Design review of a minibinder against XisI

The binder covered a patch of strands and loops on the XisI protein from Phaeodactylibacter, with the edge of a helix nearby. This surface mixed aromatic and aliphatic side chains with polar and charged groups. The 69-residue minibinder met it mainly through its second and fourth helices. All structures and binding outcomes described here were computed, and none was measured.

Target sequence: MDKIARYSHYITTLLNRYAQEPVANQEGVGYQVVYDLKSHHYLLLRLGWTEDAYIHYCTIHLDIIDEKIWLQQNNSDLLIADELVGMGVDRNDIIMGTDPAYIRNPSDFAAA

Starting binder sequence: SPDDRFAVAAAYDVVEEERGKGKGKADVLDAVIVTFKNSDNPILRNLSNDETVGHFQQAVAEYERDLAQ

A model of the two together, with the target as the first chain:
């Protein structure tokens, strides 16, 4: 299985697992996964009706871009990057997409 | 903007209260959304969920910085 296929498998395994978690005290609210397997976009959405308000937002958003996993959004306490490394992702292939580029670039590469 | 600062401050109050109860980040965000949608203030009530997520993210960042001091 090539690298992108392995990373896609790790991501979907992880998000499918989280999508099965019940939302305590909010029976109308749940998780839903949405995957674009061609362009490599992977979303865990949280949605549904509470008593008084409609909930709909992205809890976790991962992309595969140029053989790297971009953590574009995490509105949870889950340690997504650490989980992916534990599954077998090279930590140098994980990009914190929520960080501005000047932080990522100096931190990701050693100066010569 | 003053409206953005007001929304972030309102989100911060919910974050502080709900995190103090030990609620997880996603549950706290739900509480912020519910609070805004039920607010008497139209600045908060008329925000979309996505706009509220933005204010929440800033409020959480501020809260975590305050805790780390």
């Amino acid at each position: 299985m090539d690298k992108i296929a392995r990373y896609s498998h790790y991501i979907t395994t992880l998000l499918n697992r989280y999508a099965q978690e019940p939302v305590a005290n909010q029976e109308g609210v749940g998780y839903q996964v949405v995957y674009d397997l061609k362009s490599h976009h992977y979303l865990l959405l949280r949605l549904g009706w509470t008593e008084d308000a409609y909930i709909h937002y992205c809890t976790i958003h991962l992309d595969i871009i140029d053989e790297k996993i971009w953590l574009q959004q995490n509105n949870s306490d889950l340690l997504i990057a650490d989980e992916l490394v534990g599954m077998g992702v090279d930590r140098n292939d994980i990009i914190m997409g929520t960080d501005p580029a000047y932080i990522r670039n100096p931190s990701d590469f050693a100066a010569a | 903007s003053p409206d953005d600062r007001f929304a972030v401050a309102a989100a911060y109050d919910v974050v502080e209260e709900e995190r103090g109860k030990g609620k997880g980040k996603a549950d706290v965000l739900d509480a912020v959304i519910v609070t805004f949608k039920n607010s008497d203030n139209p600045i908060l009530r008329n925000l979309s969920n996505d706009e509220t997520v933005g204010h929440f993210q800033q409020a959480v960042a501020e809260y975590e910085r305050d805790l780390a001091q």

Each mutant was made from the running best, initially the starting design, and compared with it. Every change was in the binder.

The first mutant combined K25→I and L29→P in helix 2. K25 had rested against target N75 and S76, its backbone hydrogen-bonded to target D77, while L29 had touched target Y57 and N75. Predicted affinity for this variant fell sharply, and no reliable bound arrangement emerged. Proline lacks a backbone NH and probably disturbed the helix, though the two changes were not separated.

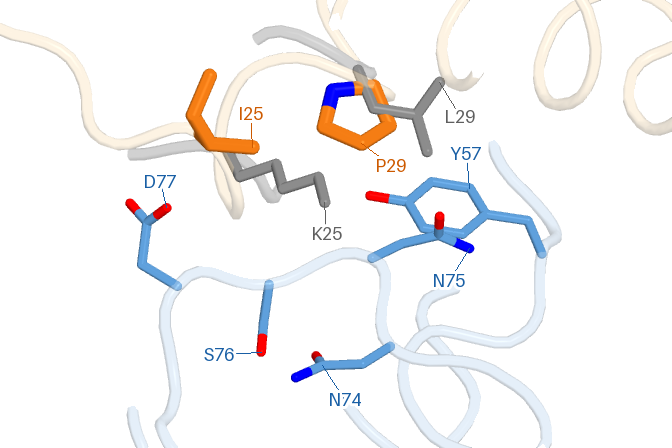
K25→I and L29→P overlaid on the earlier pose near target Y57 and N74 to D77, with old side chains gray, new ones orange and target residues blue. Each close-up shows one of several predicted models, with close polar atoms joined by dashes; some don't hold up in repeat predictions, and the text doesn't count them.

A26→W replaced a small helix 2 residue that lay against target R46 and hydrogen-bonded through its backbone to target Y57. The note on this change was that predicted binding went down. Tryptophan reached target Y18, E21, Y31 and L78, but the alanine's contacts disappeared, as did those of binder K25, D27 and D30 with target N75, R46 and I55, respectively. The large ring seemed to gain new surface by unseating the helix.

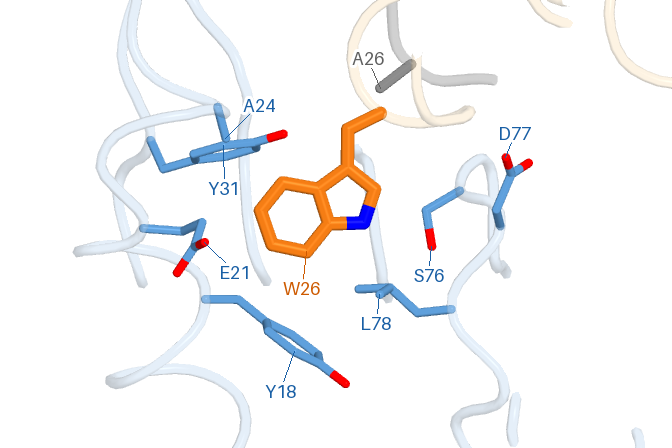
A26→W with target Y18, E21, Y31 and L78 among the residues drawn.

The next mutant paired V34→Q in helix 2 with V53→L in helix 4, where the valines had touched target T50 and Y57, respectively. Applied to the running best, the pair disfavored binding in the model. Q34 hydrogen-bonded to target D52 and met target A53, L53 shifted to target N75, and binder L29 lost its hold on N75. The longer side chains may have fitted less snugly, but neither could be blamed alone.

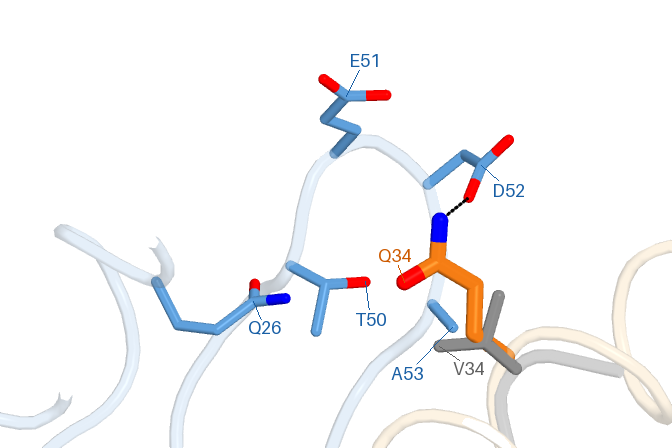
V34→Q beside target T50, E51, D52 and A53.

Q57→R altered a helix 4 glutamine that hydrogen-bonded to target Q73 and N75. Predicted affinity for the arginine variant dropped steeply, and the model could not place it with confidence. A glutamine amide both donates and accepts hydrogen bonds, so a longer, charged side chain that only donates was probably a poor partner for these target amides.

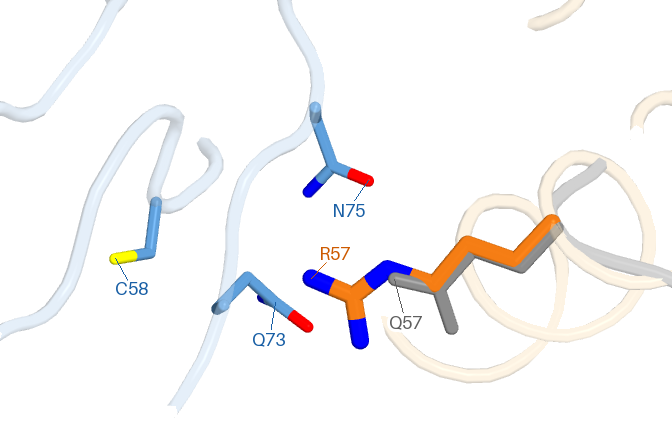
Q57→R superimposed on the earlier pose near target C58, Q73 and N75.

R19→N changed the helix 1 residue that formed a salt bridge with target D77. Here modelled binding went down. Asparagine made no lasting contact with the target, presumably lacking both the reach and the charge to engage the aspartate.

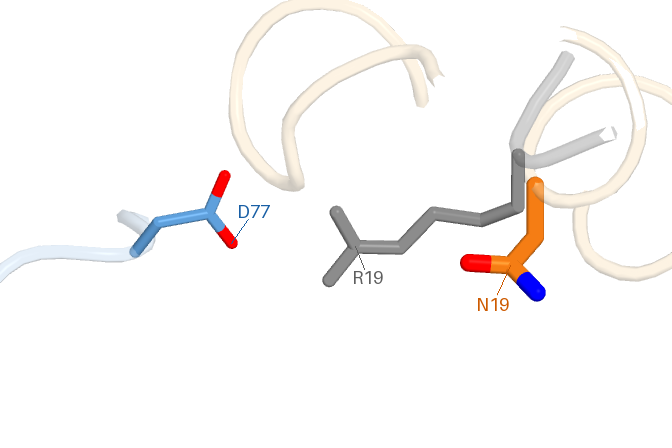
R19→N and target D77.

K25→E reversed the charge of the lysine lying along target N75, S76 and D77. On the running best, it strongly disfavored predicted binding and left no dependable pose. A carboxylate near target D77 could have been repelled. Since the earlier isoleucine mutant also lacked lysine, the loss of its long, positive side chain may have mattered in both.

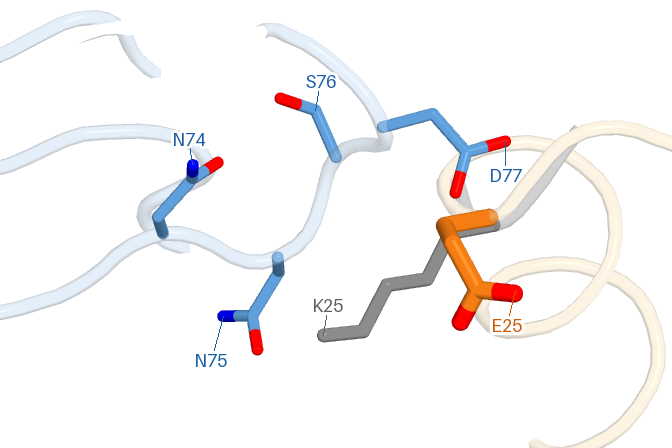
K25→E laid onto the earlier pose beside target N74, N75, S76 and D77.

N49→H replaced a helix 4 asparagine that hydrogen-bonded to the backbone of target Y54 and H56. Predicted affinity for this variant stayed about the same, and the running best was retained. Histidine kept those bonds and lay against target Y54, I55 and H56. Elsewhere, binder N38 gained a hydrogen bond to the backbone of target D52, while binder D30 lost contact with target I55. The additional contacts brought no clear net benefit.

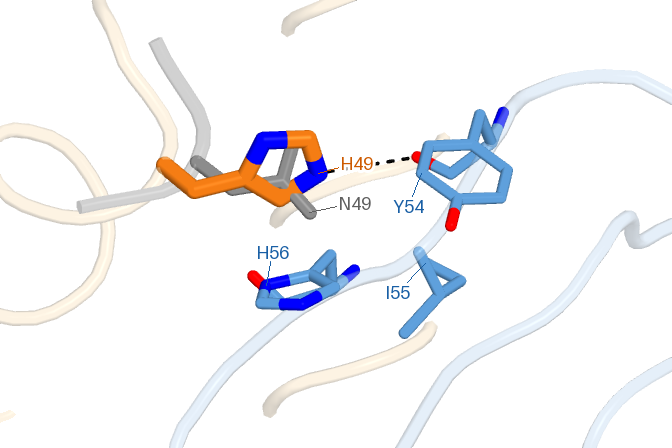
N49→H alongside target Y54, I55 and H56.

N38→M changed a helix 2 residue that only grazed target D52. Computed binding went up, and this mutant became the running best. Methionine settled against D52, suggesting that a flexible, uncharged side chain could cover the loop more fully than the short amide had.

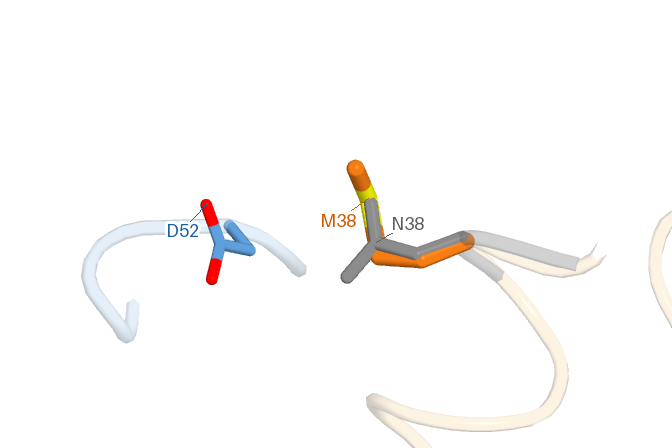
N38→M next to target D52.

I33→V shortened a helix 2 side chain that touched both target I55 and Y57. Applied to the new running best, it disfavored modelled binding. Valine kept I55 but no longer reached Y57. Binder A26 gained a backbone hydrogen bond with target N75, while binder D30 lost its close packing against target R46. Isoleucine's extra carbon appeared necessary to span this hydrophobic patch.

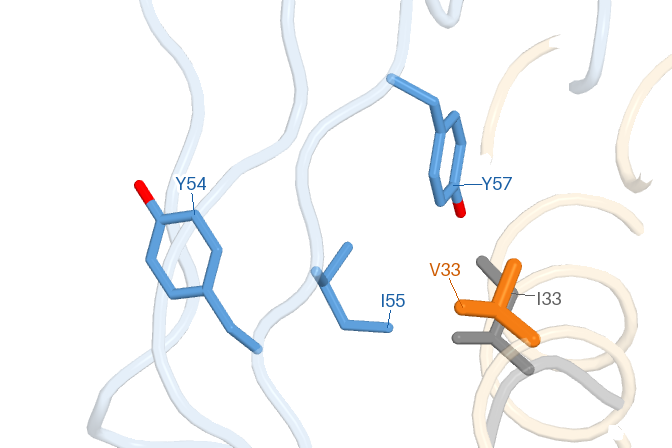
I33→V facing target Y54, I55 and Y57.

M38→E replaced the methionine resting on target D52. Predicted affinity for the glutamate variant fell a long way, with no trustworthy complex to inspect. Repulsion between neighboring carboxylates was the likely reason, consistent with neutral asparagine and methionine both being accommodated there.

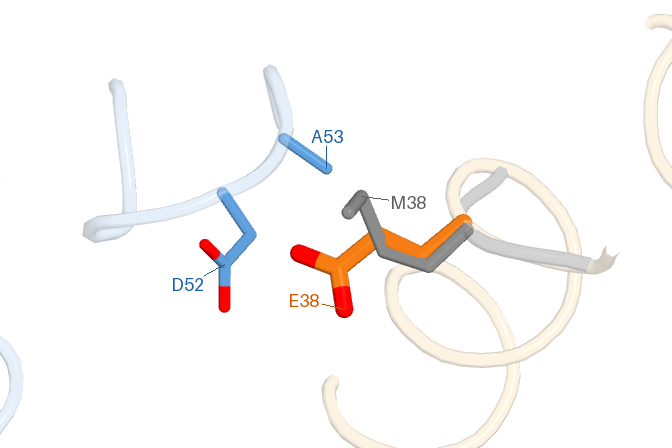
M38→E overlaid on the earlier pose near target D52 and A53.

L29→E changed the leucine that lay against target Y57 and N75. The result was a large drop in expected binding, and the bound position was uncertain. Burying a charge against the tyrosine ring would probably have been costly. Both this mutant and the earlier one containing proline were consistent with a need for a hydrophobic, helix-friendly residue.

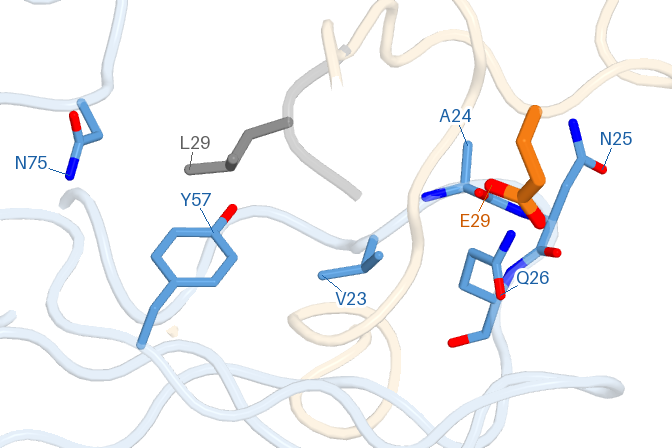
L29→E placed on the earlier pose near target Y57, N75 and V23 to Q26.

N49→Y returned to helix 4, where the asparagine in the running best hydrogen-bonded to the backbone of target H56. This change favored predicted binding and was carried forward with M38. Tyrosine hydrogen-bonded to the backbone of target Y54 and lay across Y54, I55 and H56. Its larger ring may have covered the strand better than histidine's. However, histidine had touched the same residues in an earlier background, so the contacts alone did not explain the difference.

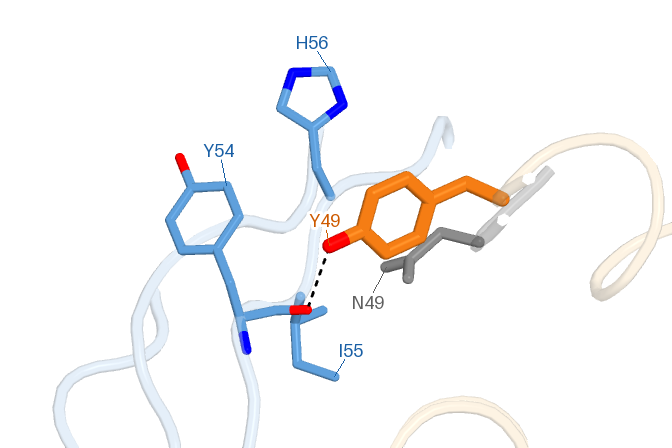
N49→Y alongside target Y54, I55 and H56.

V34→H replaced the valine touching target T50. Predicted affinity for this variant went down markedly. Histidine met target A53 and left T50, much as glutamine had in the earlier double mutant. This suggested that a compact, nonpolar side chain suited the loop better than a longer, polar one.

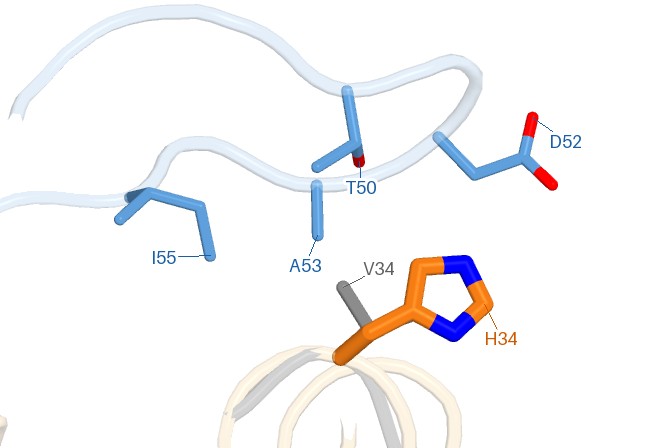
V34→H near target T50, D52, A53 and I55.

R19→L and A26→S came together. R19 had paired with target D77, while A26 had touched target R46 and made backbone hydrogen bonds to target Y57 and N75. For this pair, computed binding went far down. Leucine found no stable partner. Serine retained hydrogen bonds to Y57 and N75 but lost R46. Binder K25 shifted its packing from target N75 to D77, and binder D27 lost its salt bridge with R46. Losing the arginine was a plausible cause, given the R19→N result, but serine's share was unknown.

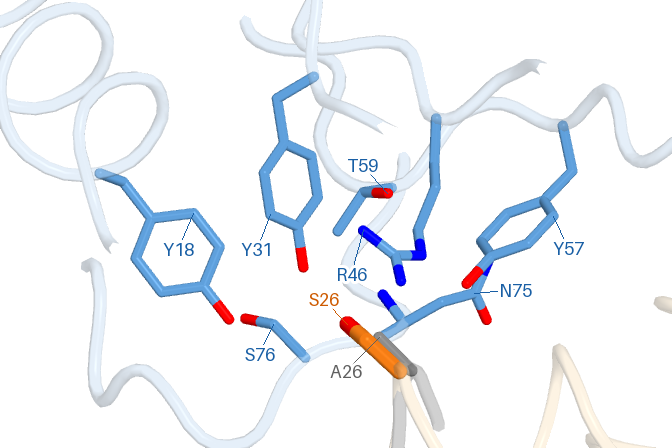
A26→S with target R46, Y57, N75 and S76 among the residues drawn.

Another mutant combined K23→A, at a loop position with no persistent target contact, and A26→V, at the alanine touching target R46, Y57 and N75. Applied to the running best, the pair favored predicted binding, and both changes were kept. A23 remained clear of the target. V26 rested against R46 and target S76 and kept the backbone bond to Y57, although the bond to N75 and binder D27's salt bridge were lost. Valine may have filled a space too small for tryptophan, but a contribution from K23→A could not be excluded.

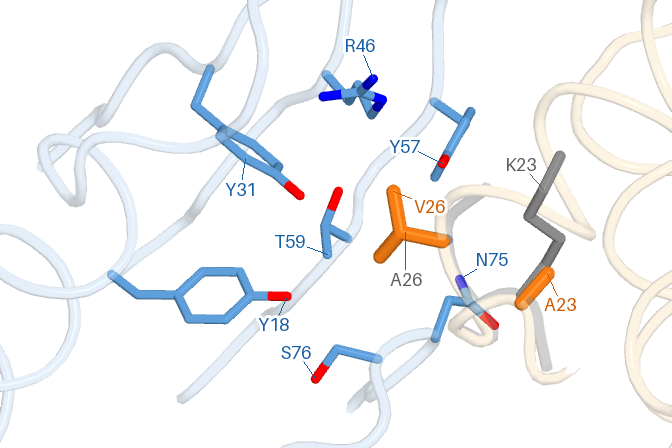
The K23→A and A26→V mutant near target R46, Y57, N75 and S76.

R19→L was then made alone, again replacing the arginine paired with target D77. Predicted affinity for this variant fell heavily, and no convincing pose was found. Leucine could not form the salt bridge, which supported the inference that losing it had also hurt the earlier R19 mutants.

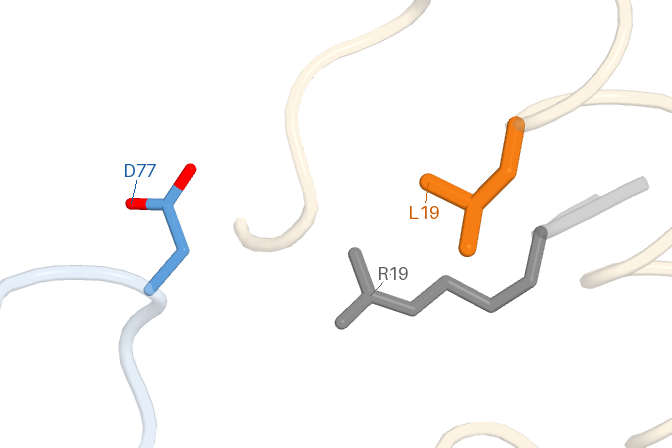
R19→L and target D77.

The best design overall carried K23→A, A26→V, N38→M and N49→Y. It had a confidently modelled interface and was predicted to bind far better than the start.

Final binder sequence: SPDDRFAVAAAYDVVEEERGKGAGKVDVLDAVIVTFKMSDNPILRNLSYDETVGHFQQAVAEYERDLAQ

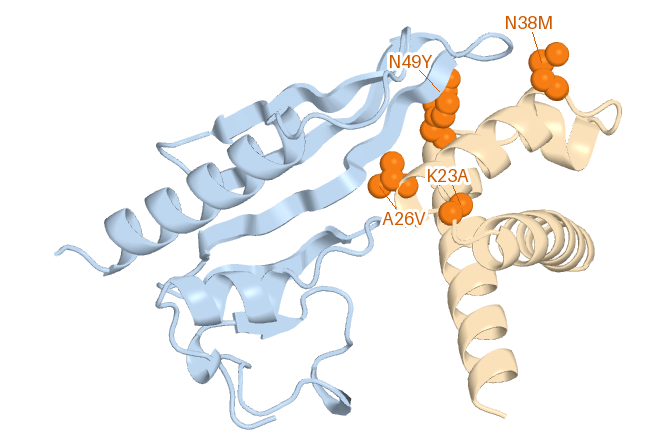
The final complex, with the target pale blue, the binder pale orange and side chains that differ from the start shown as orange spheres.

For this target, the predictions favored a hydrophobic center, with binder L29 and I33 on target Y57 and I33 also reaching target I55. Around it they favored compact valine at binder position 34 against target T50, uncharged methionine at 38 against target D52, and tyrosine at 49 across target Y54 to H56. Valine suited binder position 26, though it was tested only with K23→A. The favored polar anchors were binder R19 for target D77, K25 along the same loop, and Q57 for target Q73 and N75. Binder D30 on target R46 and Y57, K37 on target A53 and V53 on target Y57 also remained in the interface, but were never changed individually.

The predictions argued against acidic residues at binder positions 25, 29 and 38, a bulky ring at 26, longer polar side chains at 34, shortening I33, and replacing R19 or Q57. Proline within helix 2 was also suspect. Added contacts tended to be favored only when the central packing and polar anchors stayed in place.